Researcher: Which surface does this nanobody cover? Its target is an (S)-ureidoglycine aminohydrolase cupin domain-containing protein from Roseobacteraceae.

Target: MTAAAGQGAFCPQTDIPNPETPMSLLVPLDPSPDFAPKEATAAPERLLEGAPSFKTWELDTALAEAAKWGKIRTGIWEATAGKTISIKGETFEFCHILSGRCEISEDGGETHVFGAGDSFVMKPGFTGSRNTLETVKKIFVIAS

Starting binder: EVQLVESGGGLVQAGGSLRLSCVASGIELGKYIMAWYRQPPGNERDWVATIFGGSGYYADSVKGRFTVSRDNAKNTLYLQMNSLEPEDTATYYCWDFKREIWGQGTLVTVSS

Backbone model:
């Protein structure tokens, strides 16, 4: 995919034309992104404890929309302390914890504690909870 | 085959109480996150309550009036509805989050 940077129609906004420059097929992940995240809070039906807030930085949405084997999302996610229901349905999720601490509990199963440097997978069909004990920042890869 | 069957609905005067039941077959309810939803006439389904483990969680509109509970020996989910208001009129459904299945619903009508 190739994009040319340049002067578009008369427009005072910064020069972020669609797309600007040829994009490399190698996309580095910056764990401290410089762009604004999507912000959210827990849906009422999923909130168990506290009032966690979430920030999501989507790093490569072009692959998510164009991949021939399905949708792949990659990015950085941050959550403040709180407990929510976690349901994957038909999605697969890989997580790598950059900082913070959380408990992941499978409904009817075991609880695991994860902190900085830990990784885990939630397979399709996973149902359980996430209890964020200290604000978590993670790398995620979601396939659906 | 997995099925959820709701019962206990009916006509009740405002201020009254009803207890709804959702009996499951083909699964063990005690191992799963379950919820109650309701669909008022002509409207979309709204979340009412969720049970996770032994704890219940509630929409603001029903907090303090409704209680969700579960009897694992009978494989039954309950919704105790007290201080009913006409706005609680709806078809009530139980929901299995993991399997994404609904029951057939039970109608509750609250008259003023």
């Amino acid at each position: 995919m190739t994009a040319a940077a340049g002067q578009g129609a008369f427009c005072p906004q910064t020069d972020i034309p669609n797309p600007e420059t040829p994009m490399s097929l190698l996309v580095p992940l910056d764990p401290s992104p410089d762009f604004a995240p999507k912000e959210a809070t827990a849906a009422p039906e999923r909130l168990l404890e506290g009032a966690p807030s979430f920030k999501t930085w989507e790093l490569d949405t072009a692959l998510a929309e164009a991949a021939k084997w399905g949708k792949i999302r990659t990015g950085i996610w941050e959550a403040t302390a709180g407990k929510t229901i976690s349901i994957k349905g038909e999605t697969f999720e890989f997580c790598h914890i950059l900082s913070g601490r959380c408990e992941i509990s499978e409904d009817g199963g075991e609880t695991h504690v994860f902190g900085a440097g830990d990784s885990f997978v939630m397979k399709p069909g996973f149902t359980g909870s996430r209890n964020t004990l200290e604000t978590v920042k993670k790398i995620f890869v979601i396939a659906s | 085959e997995v099925q959820l069957v709701e019962s206990g609905g009916g006509l009740v005067q405002a201020g009254g109480s009803l207890r709804l039941s959702c009996v499951a077959s083909g699964i063990e309810l005690g191992k799963y996150i379950m919820a109650w939803y309701r669909q008022p006439p002509g409207n979309e389904r709204d979340w009412v309550a969720t049970i996770f483990g032994g704890s219940g969680y509630y929409a603001d509109s029903v907090k303090g009036r409704f209680t969700v509970s579960r009897d694992n020996a009978k494989n039954t989910l309950y919704l105790q509805m007290n201080s009913l208001e006409p706005e609680d009129t709806a078809t009530y459904y139980c929901w299995d989050f993991k399997r994404e299945i609904w029951g057939q619903g039970t109608l509750v009508t609250v008259s003023s």

Modeller: It covers a largely nonpolar patch of strands, loops and a short helix. All structures and binding effects here are predictions, not experimental findings. Numbering is sequential along each chain, without an antibody scheme.

The binder's CDR1 sets Ile33 against target Ile85 and Thr127. In CDR2, Phe52 meets target Leu48, Asp107, Gly128 and Ser129, and Tyr57 also leans on Leu48. CDR3 puts Phe97 on target Ile87 and Lys98 on Gly125, while framework Trp47 covers the target's helical Pro44 and Glu45.

Researcher: Do Ile33→Asn, Thr50→Arg and Tyr57→Trp make this a weaker binder?

Modeller: Yes, it is predicted to be weaker, with no reliable placement. Asn33 brings a polar group toward target Ile85, and bulky arginine replaces a framework threonine that only grazes target Glu45 and Ile85. Either could disturb packing.

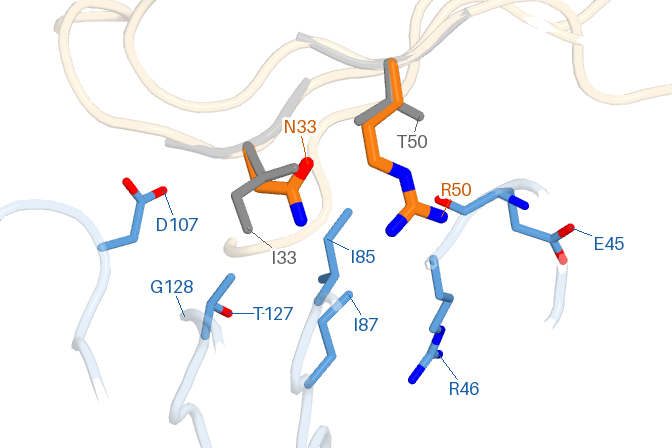
Ile33→Asn and Thr50→Arg on the earlier pose, with old side chains gray, new ones orange and target residues, including Glu45, Ile85 and Thr127, blue. Here and below, any dashes link polar atoms that lie close in one sampled model; the description keeps to bonds found in a majority of the models.

Researcher: Tell me whether Tyr32→Met, Ile33→Leu and Phe52→Gly affect binding.

Modeller: They seem to: predicted binding weakens, and the pose is uncertain. Glycine removes the ring lying between target Leu48 and Ser129, a plausible cost, though the CDR1 mutations may contribute.

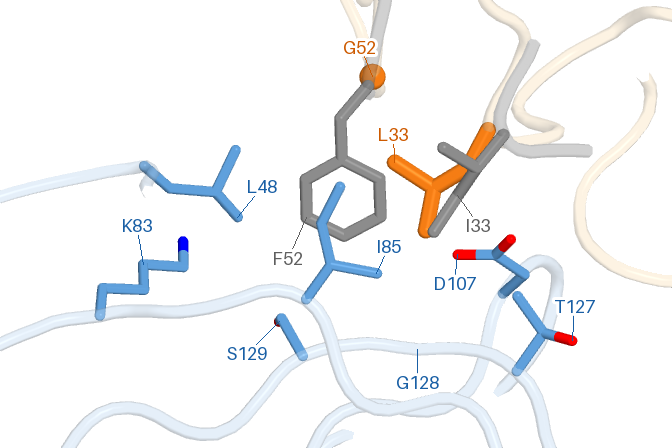
Ile33→Leu and Phe52→Gly with target Leu48, Ile85 and Ser129.

Researcher: Explain briefly how Tyr32→Gly, Tyr57→Arg and Phe97→Leu change binding.

Modeller: They erode modelled binding, leaving no dependable pose. Tyr32 only brushes target Asp107, so losing the rings on target Leu48 and Ile87 may matter more.

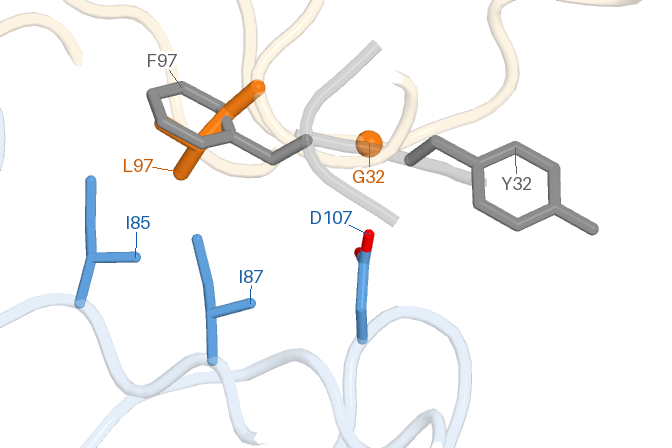
Phe97→Leu and Tyr32→Gly with target Ile85, Ile87 and Asp107.

Researcher: Should I expect Ile33→Met, Phe52→Tyr and Tyr57→Trp to leave binding intact, or change it?

Modeller: Expect a change for the worse. The chemistry is similar, but each side chain is longer or bulkier. Shape may matter around target Ile85 and Leu48, although the new contacts are unresolved.

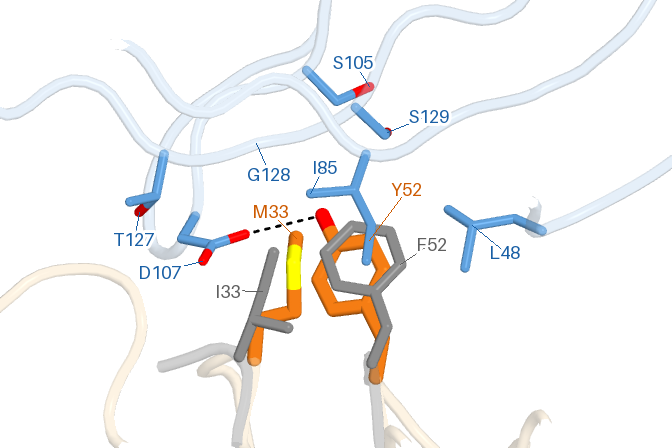
Phe52→Tyr and Ile33→Met with target Leu48, Ile85 and Asp107.

Researcher: Does the Tyr32→Arg, Ile33→Lys and Tyr57→Leu variant gain or lose affinity?

Modeller: It loses predicted affinity and has no clear pose. Lys33 would put a charge against nonpolar target Ile85, probably a poor match. The starting binder remains the best design so far.

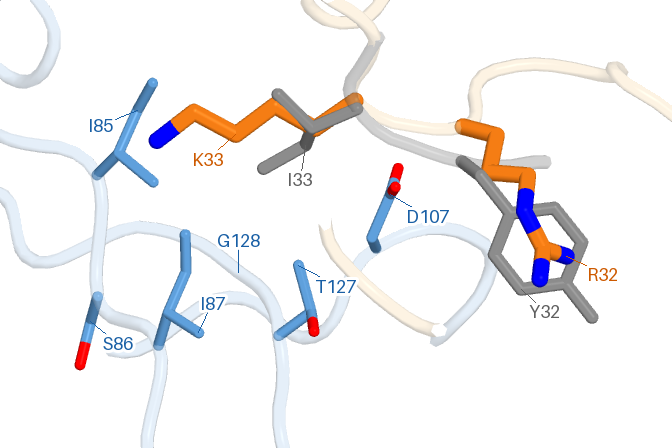
Ile33→Lys and Tyr32→Arg on the earlier pose, with target Ile85, Asp107 and Thr127.

Researcher: Do Tyr32→Ala and Lys98→Asn make it a weaker binder?

Modeller: No, a stronger one by prediction, so both carry forward. Ala32 has no persistent contact, and Asn98 trades packing on target Gly125 for glancing contact with Ile87 and Thr127. Binder Phe52 now reaches target Ile85. Smaller side chains may let the nonpolar surfaces settle together, but neither mutation can be credited alone.

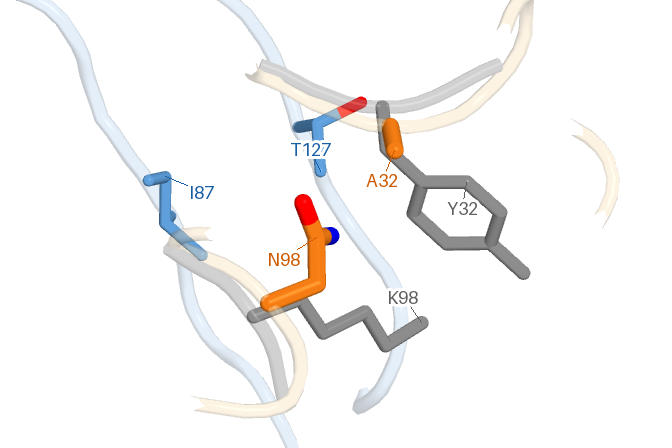
Lys98→Asn and Tyr32→Ala with target Ile87 and Thr127, the old binder overlaid on the new pose.

Researcher: Tell me whether Ile33→Leu, Gly54→Glu and Tyr57→Asn affect this new design's binding.

Modeller: They seem to: computed binding weakens, with no settled pose. In the best design so far, Ile33 rests on target Ile85, Ile87 and Thr127, where leucine's different branching may fit poorly. Glu54 also adds charge where glycine has no lasting contact.

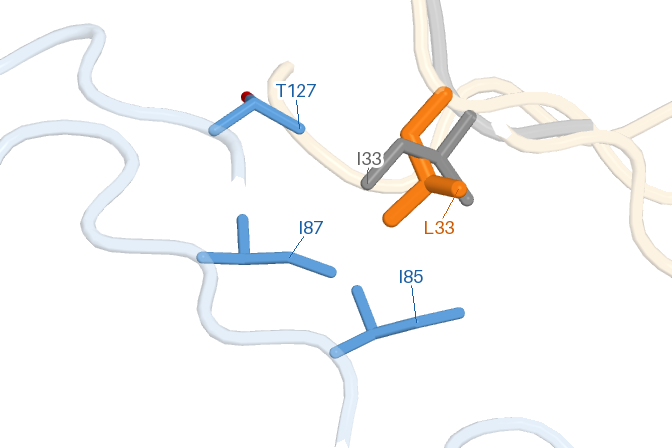
Ile33→Leu with target Ile85, Ile87 and Thr127.

Researcher: How do Gly53→Lys, Gly54→Glu and Gly56→Trp change binding?

Modeller: They erode predicted binding severely. None of these CDR2 glycines steadily touches the target, and the variant cannot be placed reliably, so contacts don't explain the loss.

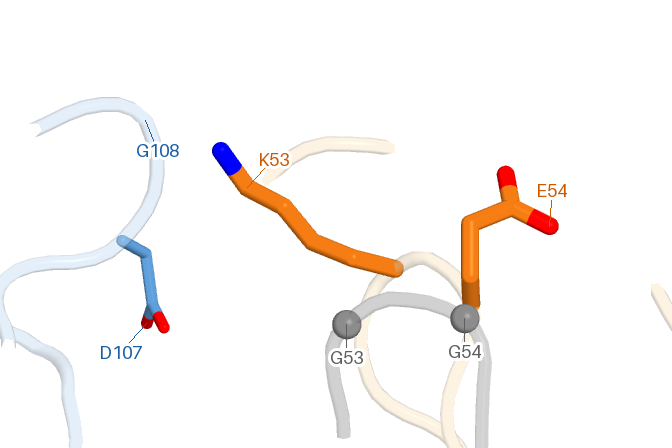
Gly53→Lys and Gly54→Glu with target Asp107 and Gly108.

Researcher: Should I expect Lys31→Asn, Gly53→His and Asn98→Asp to leave binding intact?

Modeller: Yes, expect it roughly intact. Unlike glycine, His53 meets and hydrogen-bonds to target Asp107. Position 31 shifts its light contact from target Thr127 to Asp107, Asp98 grazes only Thr127, and binder Ile33 loses its packing there. Gains and losses may cancel, and these mutations aren't kept.

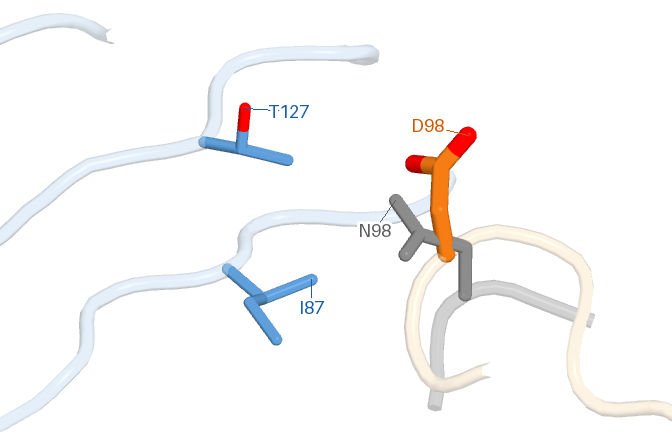
Asn98→Asp with target Ile87 and Thr127.

Researcher: Does the Ile33→Thr, Phe52→Glu and Tyr57→Ser variant gain or lose affinity against the best design so far?

Modeller: It loses modelled affinity, and its placement is unclear. Polar or charged groups replace side chains covering target Leu48 and Ile85, and Glu52 might also be repelled by target Asp107.

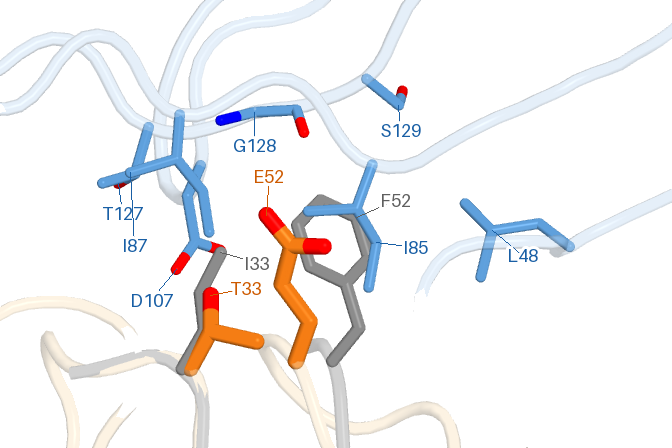
Phe52→Glu and Ile33→Thr on the earlier pose, with target Leu48, Ile85 and Asp107.

Researcher: Do just Ile33→Leu and Gly54→Glu make it a weaker binder?

Modeller: Yes, weaker in the prediction, without a trustworthy pose. This pair therefore loses ground even without Tyr57→Asn. Altered packing on target Ile85 and Ile87, or a stiffer, more acidic CDR2, could be responsible.

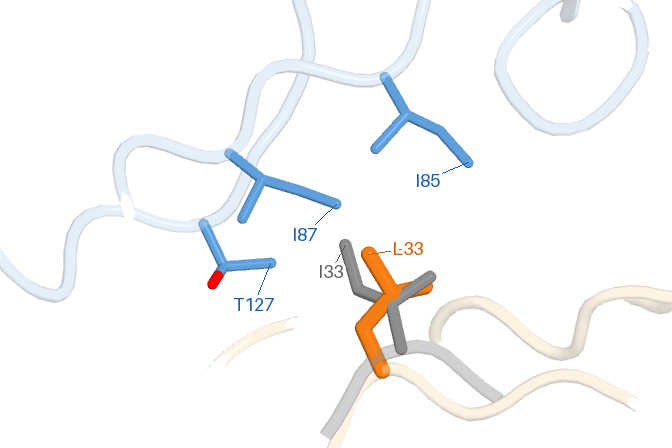
Ile33→Leu beside target Ile85, Ile87 and Thr127.

Researcher: Tell me whether Ile33→Leu with Gly56→Trp affects binding.

Modeller: It seems to: predicted binding weakens sharply. Leucine again alters the side chain on the target's strands, while tryptophan adds bulk where glycine has no steady contact. With the pose unresolved, the size of the drop is unexplained.

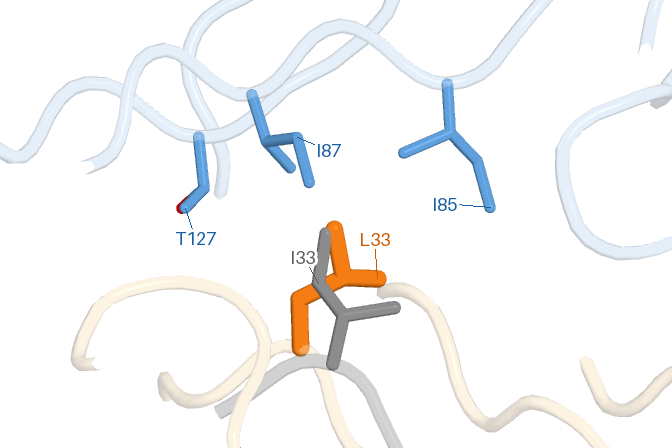
Ile33→Leu and the target's Ile85, Ile87 and Thr127.

Researcher: Explain briefly how Phe52→Ile, Gly53→Asp and Tyr57→Arg change binding.

Modeller: They greatly erode computed binding, and no firm pose emerges. Isoleucine probably cannot span target Leu48, Ile85, Gly128 and Ser129 as the ring does, and Asp53 may repel target Asp107.

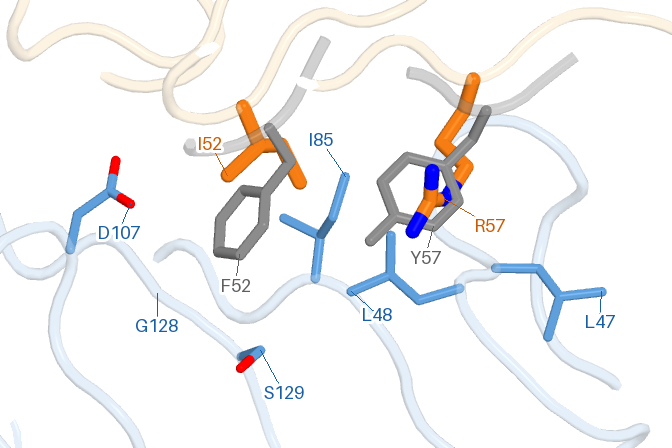
Phe52→Ile and Tyr57→Arg with target Leu47, Leu48 and Ile85.

Researcher: Should I expect Phe52→Met, Tyr57→Ile and Phe97→Gly to leave binding intact, or change it?

Modeller: Expect a large change for the worse, with uncertain placement. The rings on target Leu48 disappear, as does the one on Glu45 and Ile87. The replacements probably offer too little packing surface.

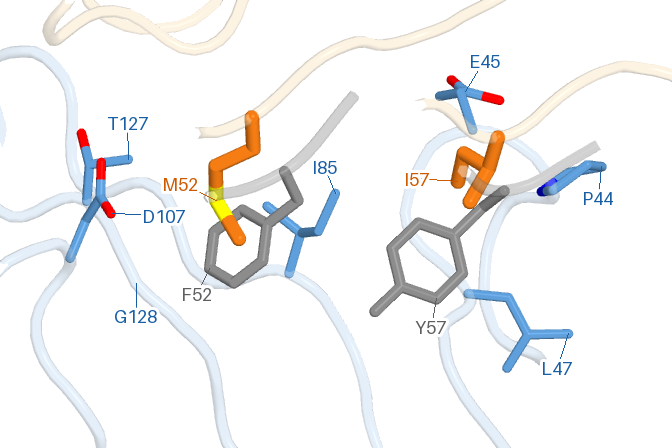
Phe52→Met and Tyr57→Ile with target Pro44, Leu47 and Ile85.

Researcher: Does the Gly53→Lys, Gly56→Trp and Tyr57→Asn variant gain or lose affinity?

Modeller: It gains greatly in predicted affinity, and all three mutations are kept. Where the glycines lack steady contacts, Lys53 hydrogen-bonds to the backbone of target Gly109 and Trp56 just brushes target Leu48. Asn57 preserves tyrosine's contact with Leu48 while adding packing on target Leu47 and a hydrogen bond to its backbone.

The pose shifts too. Binder Lys31 gains a backbone-to-backbone hydrogen bond with target Gly108. Binder Ile33 gains a backbone hydrogen bond to target Asp107 and packing on Gly128, but leaves Ile87. Phe52 leaves target Ile85, and Phe97 leaves target Glu45. The new hydrogen bonds plausibly outweigh those losses. Each mutation also appears in a losing variant, so the credit belongs to the combination.

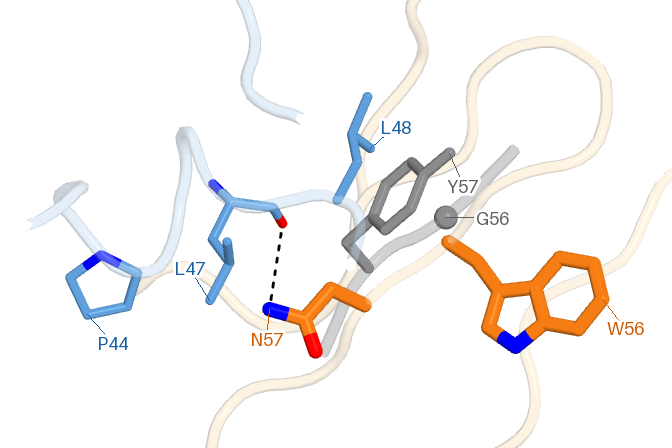
Tyr57→Asn and Gly56→Trp with target Pro44, Leu47 and Leu48.

Researcher: Which design is best overall?

Modeller: That one, predicted to bind far better than the start. It carries Tyr32→Ala, Gly53→Lys, Gly56→Trp, Tyr57→Asn and Lys98→Asn.

Its sequence: EVQLVESGGGLVQAGGSLRLSCVASGIELGKAIMAWYRQPPGNERDWVATIFKGSWNYADSVKGRFTVSRDNAKNTLYLQMNSLEPEDTATYYCWDFNREIWGQGTLVTVSS

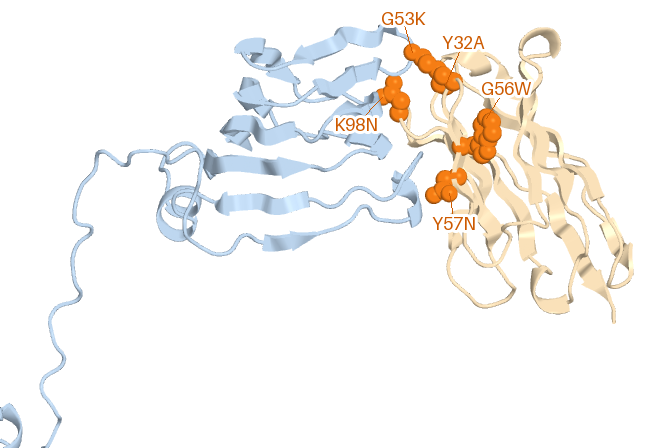
The final complex, with the target pale blue, the binder pale orange and side chains that differ from the start as orange spheres.

Researcher: What does this target want from a binder?

Modeller: The predictions favor a nonpolar core: branched Ile33 on target Ile85 and Thr127, with aromatic Phe52 on Leu48, Phe97 on Ile85 and Ile87, and Trp47, which is never varied, on the helix.

Around it they favor a small residue at 32 and hydrogen-bonding side chains. Lys53 and Asn57 reach the target's loop backbones, Asn98 bonds to target Asp107 and Thr127, and Ser55 to target Glu49 and Lys83. Binder Arg99 forms a salt bridge with Asp107, though binder Asp96 puts a like charge nearby.

They argue against replacing Ile33, Phe52 or Phe97, even conservatively, and against glutamate at 54. Every variant with such a change fares worse, although none tests it alone.